Editing an antibody Fv against a Haladaptatus FaeA-like protein

The surface covered by this antibody was a patch of the FaeA-like protein from Haladaptatus, where charged helices met a mostly nonpolar, proline-containing loop. All structures and outcomes here were computed rather than measured, and real binding may differ.

Target: MVTGEPTIETKEIVAAIRDAPAPVVNTRYLADEFDTTIERMKNRLTELVEEGVLEHTEARNRGHLWWLSVETEMES

Starting Fv: VH: QVQLVQSGAEVKKPGASVKVSCKASGYTFTSYYMHWVRQAPGQGLEWMGRILPSSGRKKYAPRLQDRVTMTRDTSTSTVYMELSSLRSEDTAVYYCARGRRGRFDYWGQGTTVTVSS VL: DVVMTQSPLSLPVTLGQPASISCKSSQSLLVFMNYQGLNWFQQRPGQSPRRLIYEASKRASGVPDRFSGSGSGTDFTLKISRVEAEDVGVYYCMQNLQTPLTFGQGTRLEIK

Modelled complex:
């Protein structure tokens, strides 16, 4: 539970990644979009990976990278 | 199939406001950004801003930030763009477009707004 | 703001011949992992714009293979290998790397 800040909904994060200039984003991109901290955004994105909404990797010198799972990408 | 249907043409006087609607169908309305783009007669395209229908979160072009308001009604799958303090240079066709990796993969038919004294 | 500069602004072309449109950005449009925030749109007379090319070189669904995009960084090109009558219209490049999103001035393609 995020005390003092509203929970960022799954649909919002999916839409932001869909609108991004690339199919892969870093945590900073989303944190800036939702006006929140890197740490809070990373925690939320990790939840979405566990739910099968996102995929994730940690890239040397680029940090965490996130993208929509195939199933989520194919949803309308 | 995806459709974006906009409200009809408007004629306004300088200083007035206009509110253009864009009704979406054929997709999950709340899962995509909606963008607004305008085109003055004989001119190029100008991005005005975007709105996320699920939350109402928005970002406006700095040139228009003080005069533009974007809203939505999720129960009717409709976004709205309102432009206030109209000037003759606001005469344009106004388009809504669905965002997907900046491709604007679907566009509304356009709404002509004419501002004349 | 990222300034997008197209050339030429007017492009008369003989039917069946190739056409080439240049788009230059005031800063690099390179994104993570070699993706590029450069898009091309076509606007036929009296119609809304439609998507042609995204990520500098990828054709959108339903776009004929006579359209191709190339380039990277700041210099991009849209090519039509054999111009057909239905290709008449105005072509715009657009960057989506950062807000505000910005378009080139447009290139009007006409059959001479």

Numbering ran sequentially along each chain, without an antibody scheme. Binder residues are marked VH or VL, and unmarked residues belong to the target. Each step began from the working design, the best so far.

1. VH Arg57His performed on a par with the starting Fv in silico and was not kept. The arginine, in CDR-H2, had formed a salt bridge with Glu12. Histidine hydrogen-bonded to Glu33 instead and still rested on Phe34. Other contacts shifted too, and the gains and losses apparently balanced.

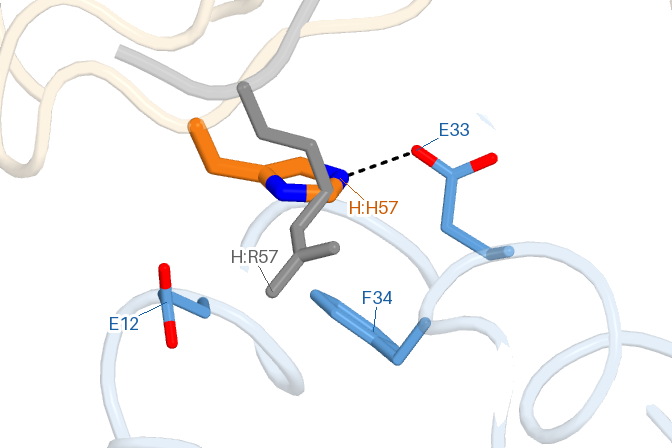
VH Arg57His is shown with the old side chain in gray, the new in orange, and target Glu12, Glu33 and Phe34 in blue. Here and below, any dashes link polar atoms that lie close in one sampled model; the text follows the consensus of the predictions, so the two can differ.

2. VH Ser31Tyr/Tyr32Glu/Ser54Arg with VL Tyr35Met underperformed heavily. VH Ser31 and VH Tyr32 had held Arg18, VH Ser54 had grazed Lys11 and Glu12, and VL Tyr35 had covered Ala22 and Pro23. The variant could not be placed reliably, so the loss of aromatic packing was only a possible cause.

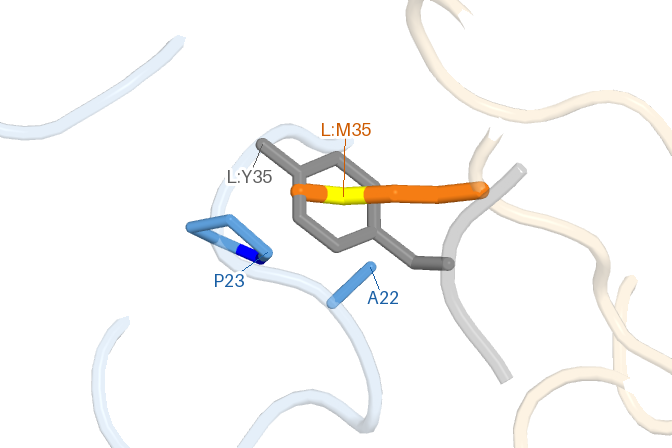
VL Tyr35Met is shown beside target Ala22 and Pro23.

3. VL Val31Tyr made no clear difference and was set aside. Valine in CDR-L1 had lain against Pro21, and the larger ring also reached Ala22. Covering more of the loop was evidently not enough.

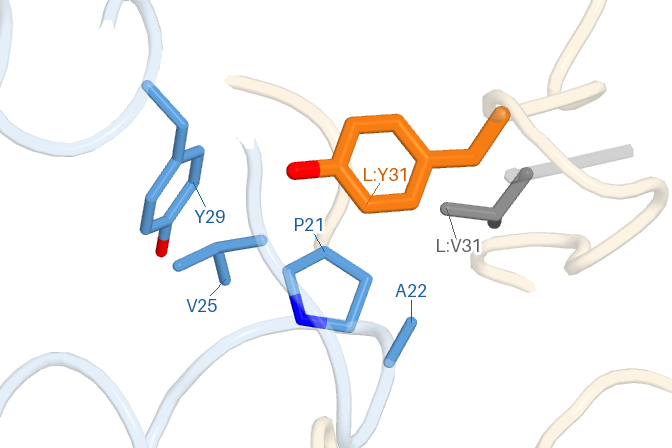
VL Val31Tyr appears with target Pro21, Ala22, Val25 and Tyr29.

4. VH Tyr33Glu/Ser55Tyr underperformed by a wide margin. VH Tyr33 had spanned Ala15, Ala16 and Asp19 and hydrogen-bonded to Glu33, while VH Ser55 had bonded to Glu12. No dependable pose emerged. A carboxylate among these acidic residues was plausibly repelled, although neither edit was tested alone.

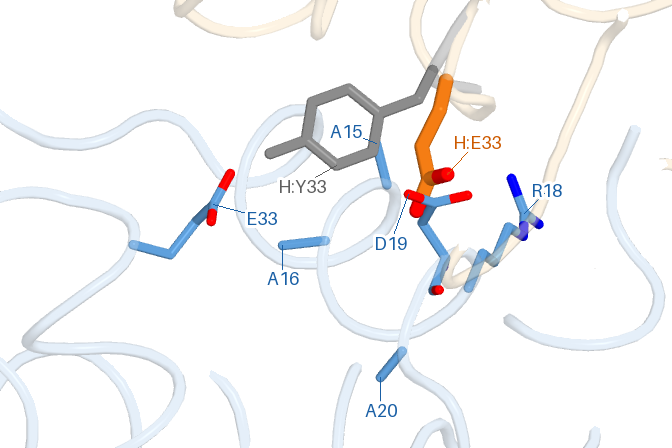
VH Tyr33Glu, laid onto the earlier pose, is drawn with target Ala15, Ala16, Arg18, Asp19, Ala20 and Glu33.

5. VH Arg100Phe roughly matched the working design and was not adopted. This CDR-H3 position traded a salt bridge with Glu73 for packing against Arg18. Aromatic rings can lie favorably along arginine, which may have offset the lost charge pair.

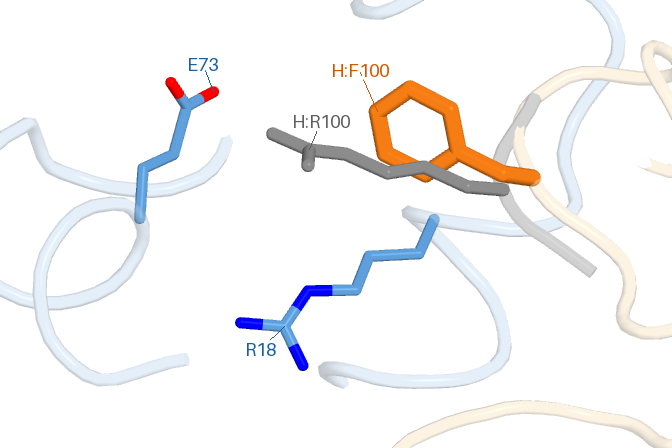
VH Arg100Phe is shown with target Arg18 and Glu73.

6. VH Leu52Tyr/Arg57Met with VL Val31Trp/Phe32Thr underperformed in silico. The original VH pair had engaged Glu12 and Phe34, and the VL pair Pro21 and Asn26. Contacts with both helices and loop were thus put at risk, but the new pose was too uncertain to assign a cause.

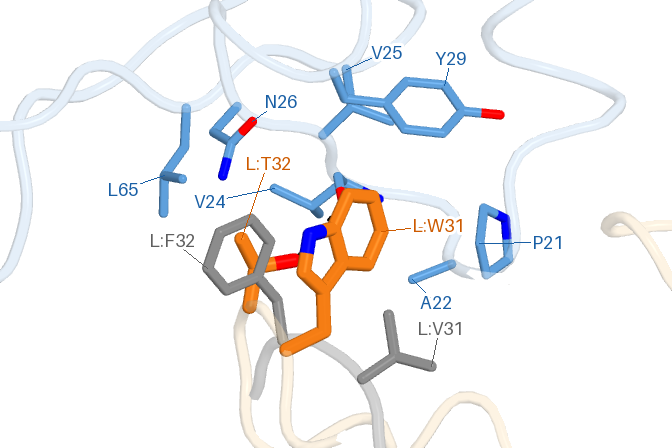
VL Val31Trp/Phe32Thr appears with target Pro21, Ala22, Val24, Asn26 and their neighbors.

7. VL Phe32Ile outperformed the starting Fv and became the working design. Phenylalanine had pressed on Asn26, whereas isoleucine only brushed Ala22, Val24, Val25, Asn26 and Leu65. A smaller aliphatic group may have fitted this largely nonpolar surface more comfortably.

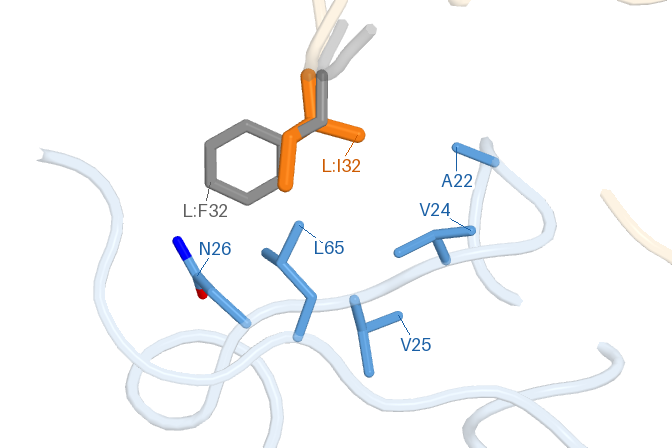
VL Phe32Ile is drawn with target Ala22, Val24, Val25, Asn26 and Leu65.

8. VH Ser55Gly left performance about level, so serine stayed. Glycine gave up the hydrogen bond and packing with Glu12 and made only glancing contact, suggesting that those interactions contributed little here.

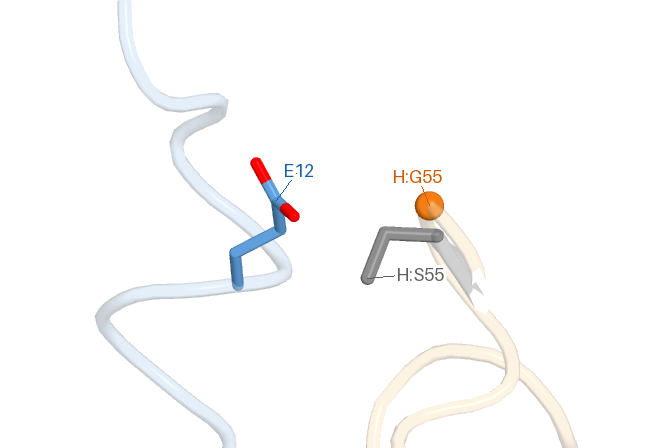
VH Ser55Gly is shown beside target Glu12.

9. With VH Ser54Ala, the Fv outperformed the working design, and the edit was kept. Serine had skimmed Glu12, and alanine skimmed Lys11 and Glu12. These faint contacts did not explain the gain.

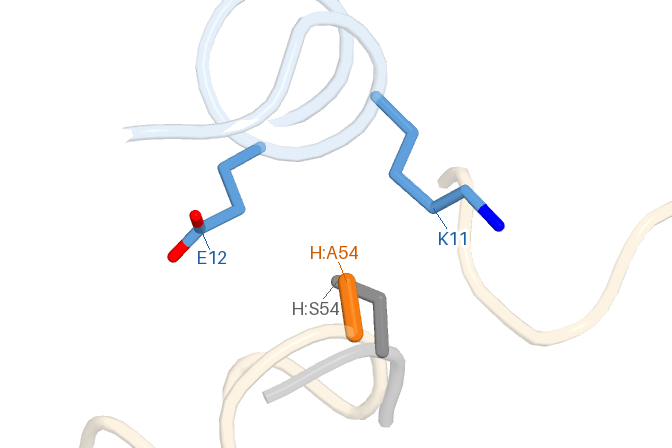
VH Ser54Ala appears beside target Lys11 and Glu12.

10. VH Leu52Asn/Arg100Phe outperformed in silico and was carried forward. Asparagine kept leucine's packing on Glu12 and added a hydrogen bond to its backbone, while phenylalanine again exchanged Glu73 for Arg18. VH Tyr33 settled against Glu33 and VH Ala54 against Glu12, and VH Arg57 moved its salt bridge from Asp35 to Glu12. Given the neutral step 5, the small amide was the likelier contributor, but it was never isolated.

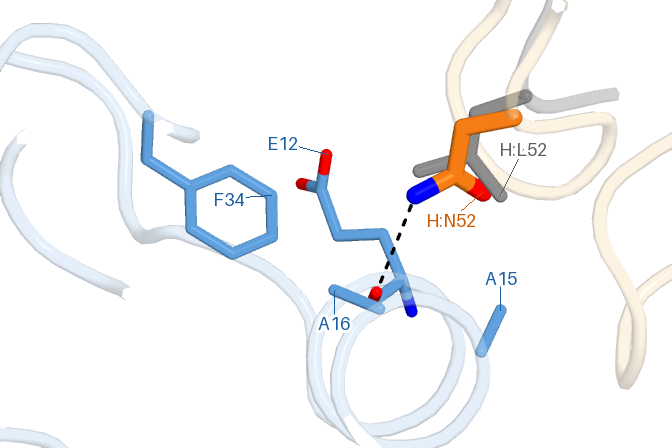
VH Leu52Asn is shown with target Glu12, Ala15, Ala16 and Phe34.

11. VL Met33Phe came out about even and was not retained. Methionine had scarcely reached Leu65, whereas the ring lay against Val24 and the strand residues Arg62 and Leu65. As in step 3, a broader contact brought no clear benefit.

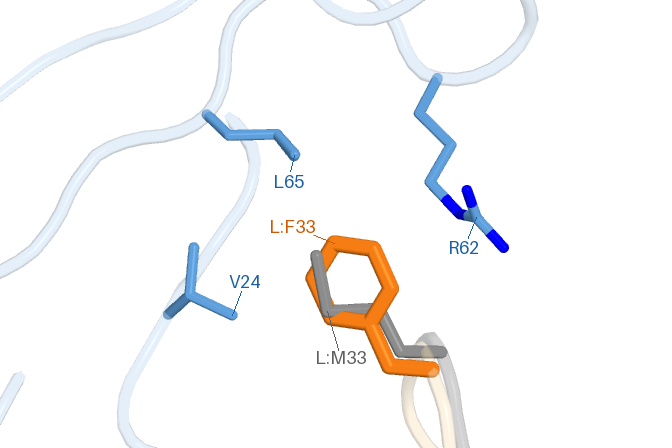
VL Met33Phe is drawn with target Val24, Arg62 and Leu65.

12. VH Ser55Gly/Arg103Gln with VL Met33Phe/Leu101Tyr outperformed the working design and replaced it. VL Phe33 again covered Val24, Arg62 and Leu65, and VL Tyr101 in CDR-L3 just reached Asp19, where leucine had made no lasting contact. VH position 103 had no stable partner before or after. Glu12 lost its bond to VH position 55, its packing with VH Asn52 and its salt bridge with VH Arg57. Since steps 8 and 11 were neutral, the gain may have come from the other edits or from the combination.

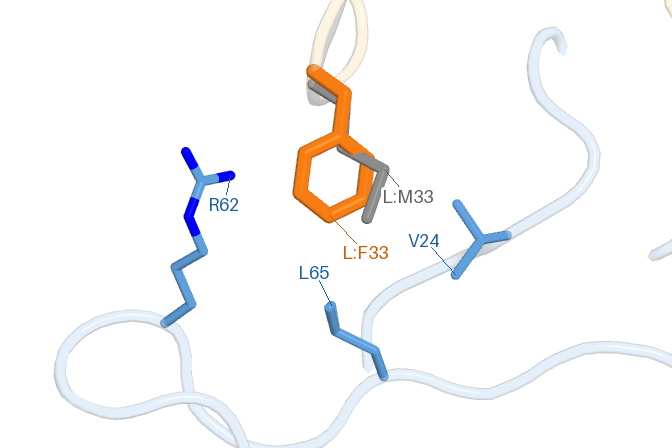
VL Met33Phe appears near target Val24, Arg62 and Leu65.

13. VH Tyr32Ser/Arg50Pro/Asn52Glu with VL Phe33Trp underperformed severely. Serine lost the packing on Arg18, proline lost the salt bridge to Glu33, and tryptophan retained only Val24. The new glutamate lay against Glu12 and Ala15, bringing like charges together. Repulsion and lost contacts probably both mattered.

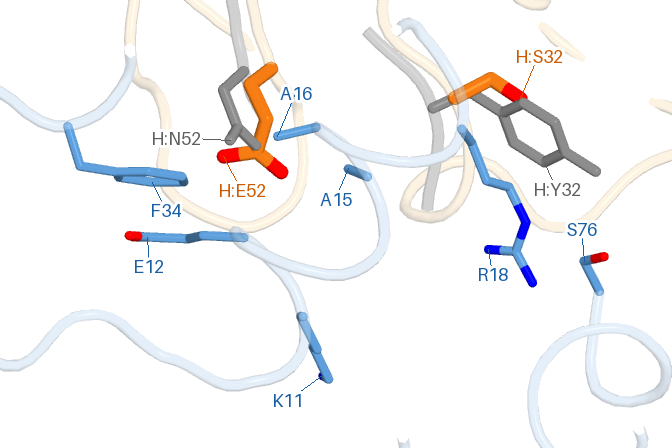
VH Tyr32Ser/Asn52Glu is shown with target residues including Glu12, Ala15 and Arg18.

14. VH Asp105Glu was essentially neutral and was left out. Neither acid made lasting contact from this CDR-H3 position. Hydrogen bonds to Asp19 and Ser76 appeared elsewhere, and VL Asn96 left Pro21, with little net effect.

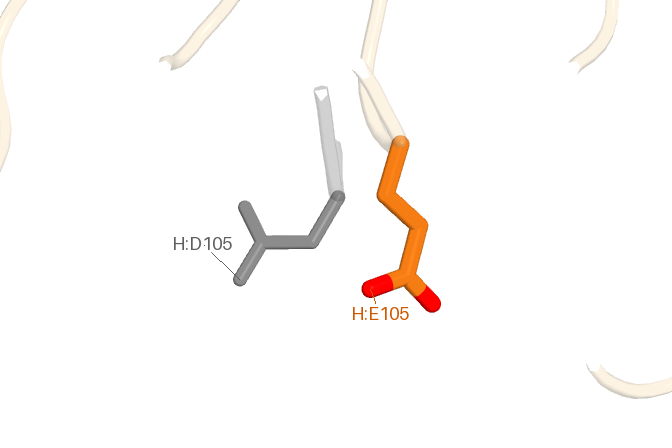
VH Asp105Glu is shown with no target residue near enough to draw.

15. VH Asn52Leu/Gly55Ser/Phe100Arg with VL Phe33Met, all reversions, greatly underperformed the working design. Serine regained its bond to Glu12 and arginine its bridge to Glu73, at the expense of packing on Arg18. Leucine rested on Glu12 and Ala15 without the backbone hydrogen bond, and methionine lost hold of the target. VH Tyr33 and VH Ala54 also lost packing. The replaced residues seemed to matter as a group.

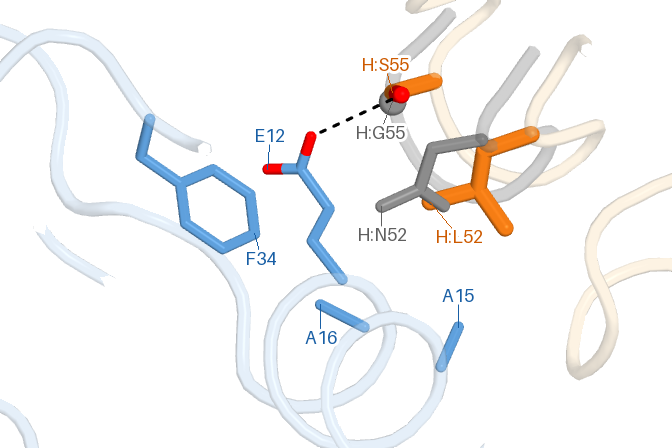
VH Asn52Leu/Gly55Ser appears with target Glu12, Ala15, Ala16 and Phe34.

16. VL Tyr35Phe/Tyr101Asn performed much like the working design, which stood. Phenylalanine covered Ala22 and Pro23 as tyrosine had, suggesting that the hydroxyl was dispensable. Asparagine gave up the faint contact with Asp19 at no evident cost.

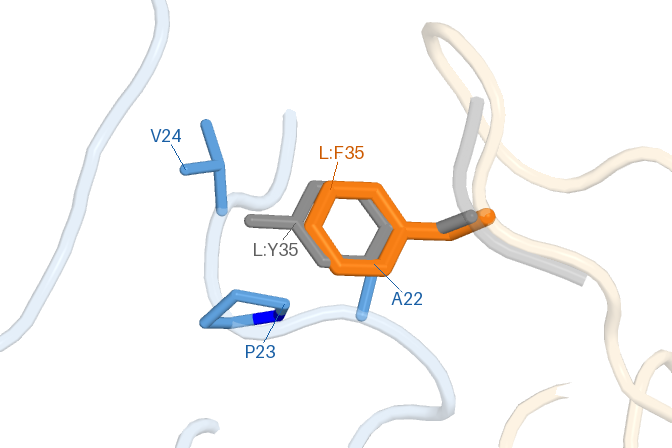
VL Tyr35Phe is drawn with target Ala22, Pro23 and Val24.

The best design came from step 12 and far outperformed the starting Fv in silico, with a confidently predicted interface. It carried VH Leu52Asn/Ser54Ala/Ser55Gly/Arg100Phe/Arg103Gln and VL Phe32Ile/Met33Phe/Leu101Tyr.

Final Fv: VH: QVQLVQSGAEVKKPGASVKVSCKASGYTFTSYYMHWVRQAPGQGLEWMGRINPAGGRKKYAPRLQDRVTMTRDTSTSTVYMELSSLRSEDTAVYYCARGFRGQFDYWGQGTTVTVSS VL: DVVMTQSPLSLPVTLGQPASISCKSSQSLLVIFNYQGLNWFQQRPGQSPRRLIYEASKRASGVPDRFSGSGSGTDFTLKISRVEAEDVGVYYCMQNLQTPYTFGQGTRLEIK

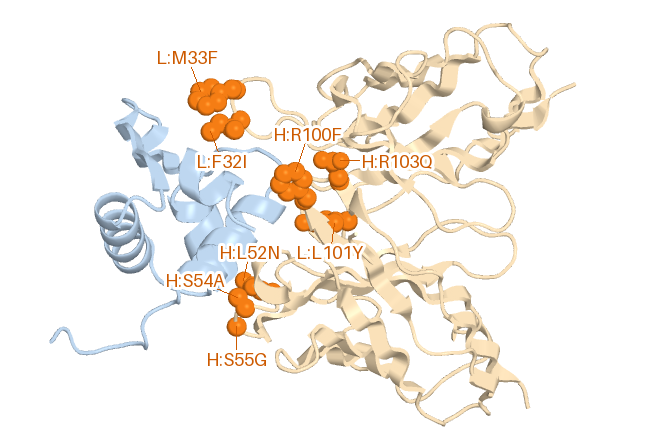
The final complex is shown with the target in pale blue, the binder in pale orange and the changed side chains as orange spheres.

Against the acidic helices, the predictions favored hydrogen-bond donors and positive charge: VH Tyr33 and VH Arg50 at Glu33, VH His35 at Asp19, and VH Asn52 at the Glu12 backbone, with a small VH Ala54 alongside. Arg18 was held by the rings of VH Tyr32 and VH Phe100 and by the backbones of VH Ser31 and VH Arg101.

Over the loop and nearby strands, they favored nonpolar packing: VL Val31 on Pro21, a ring at VL position 35 on Ala22 and Pro23, and isoleucine rather than phenylalanine at VL position 32. VL Phe33, like VH Phe100, featured in gains only alongside other edits. They disfavored combinations that put glutamate at VH position 33 or 52, or that stripped away the rings facing Arg18 and the loop.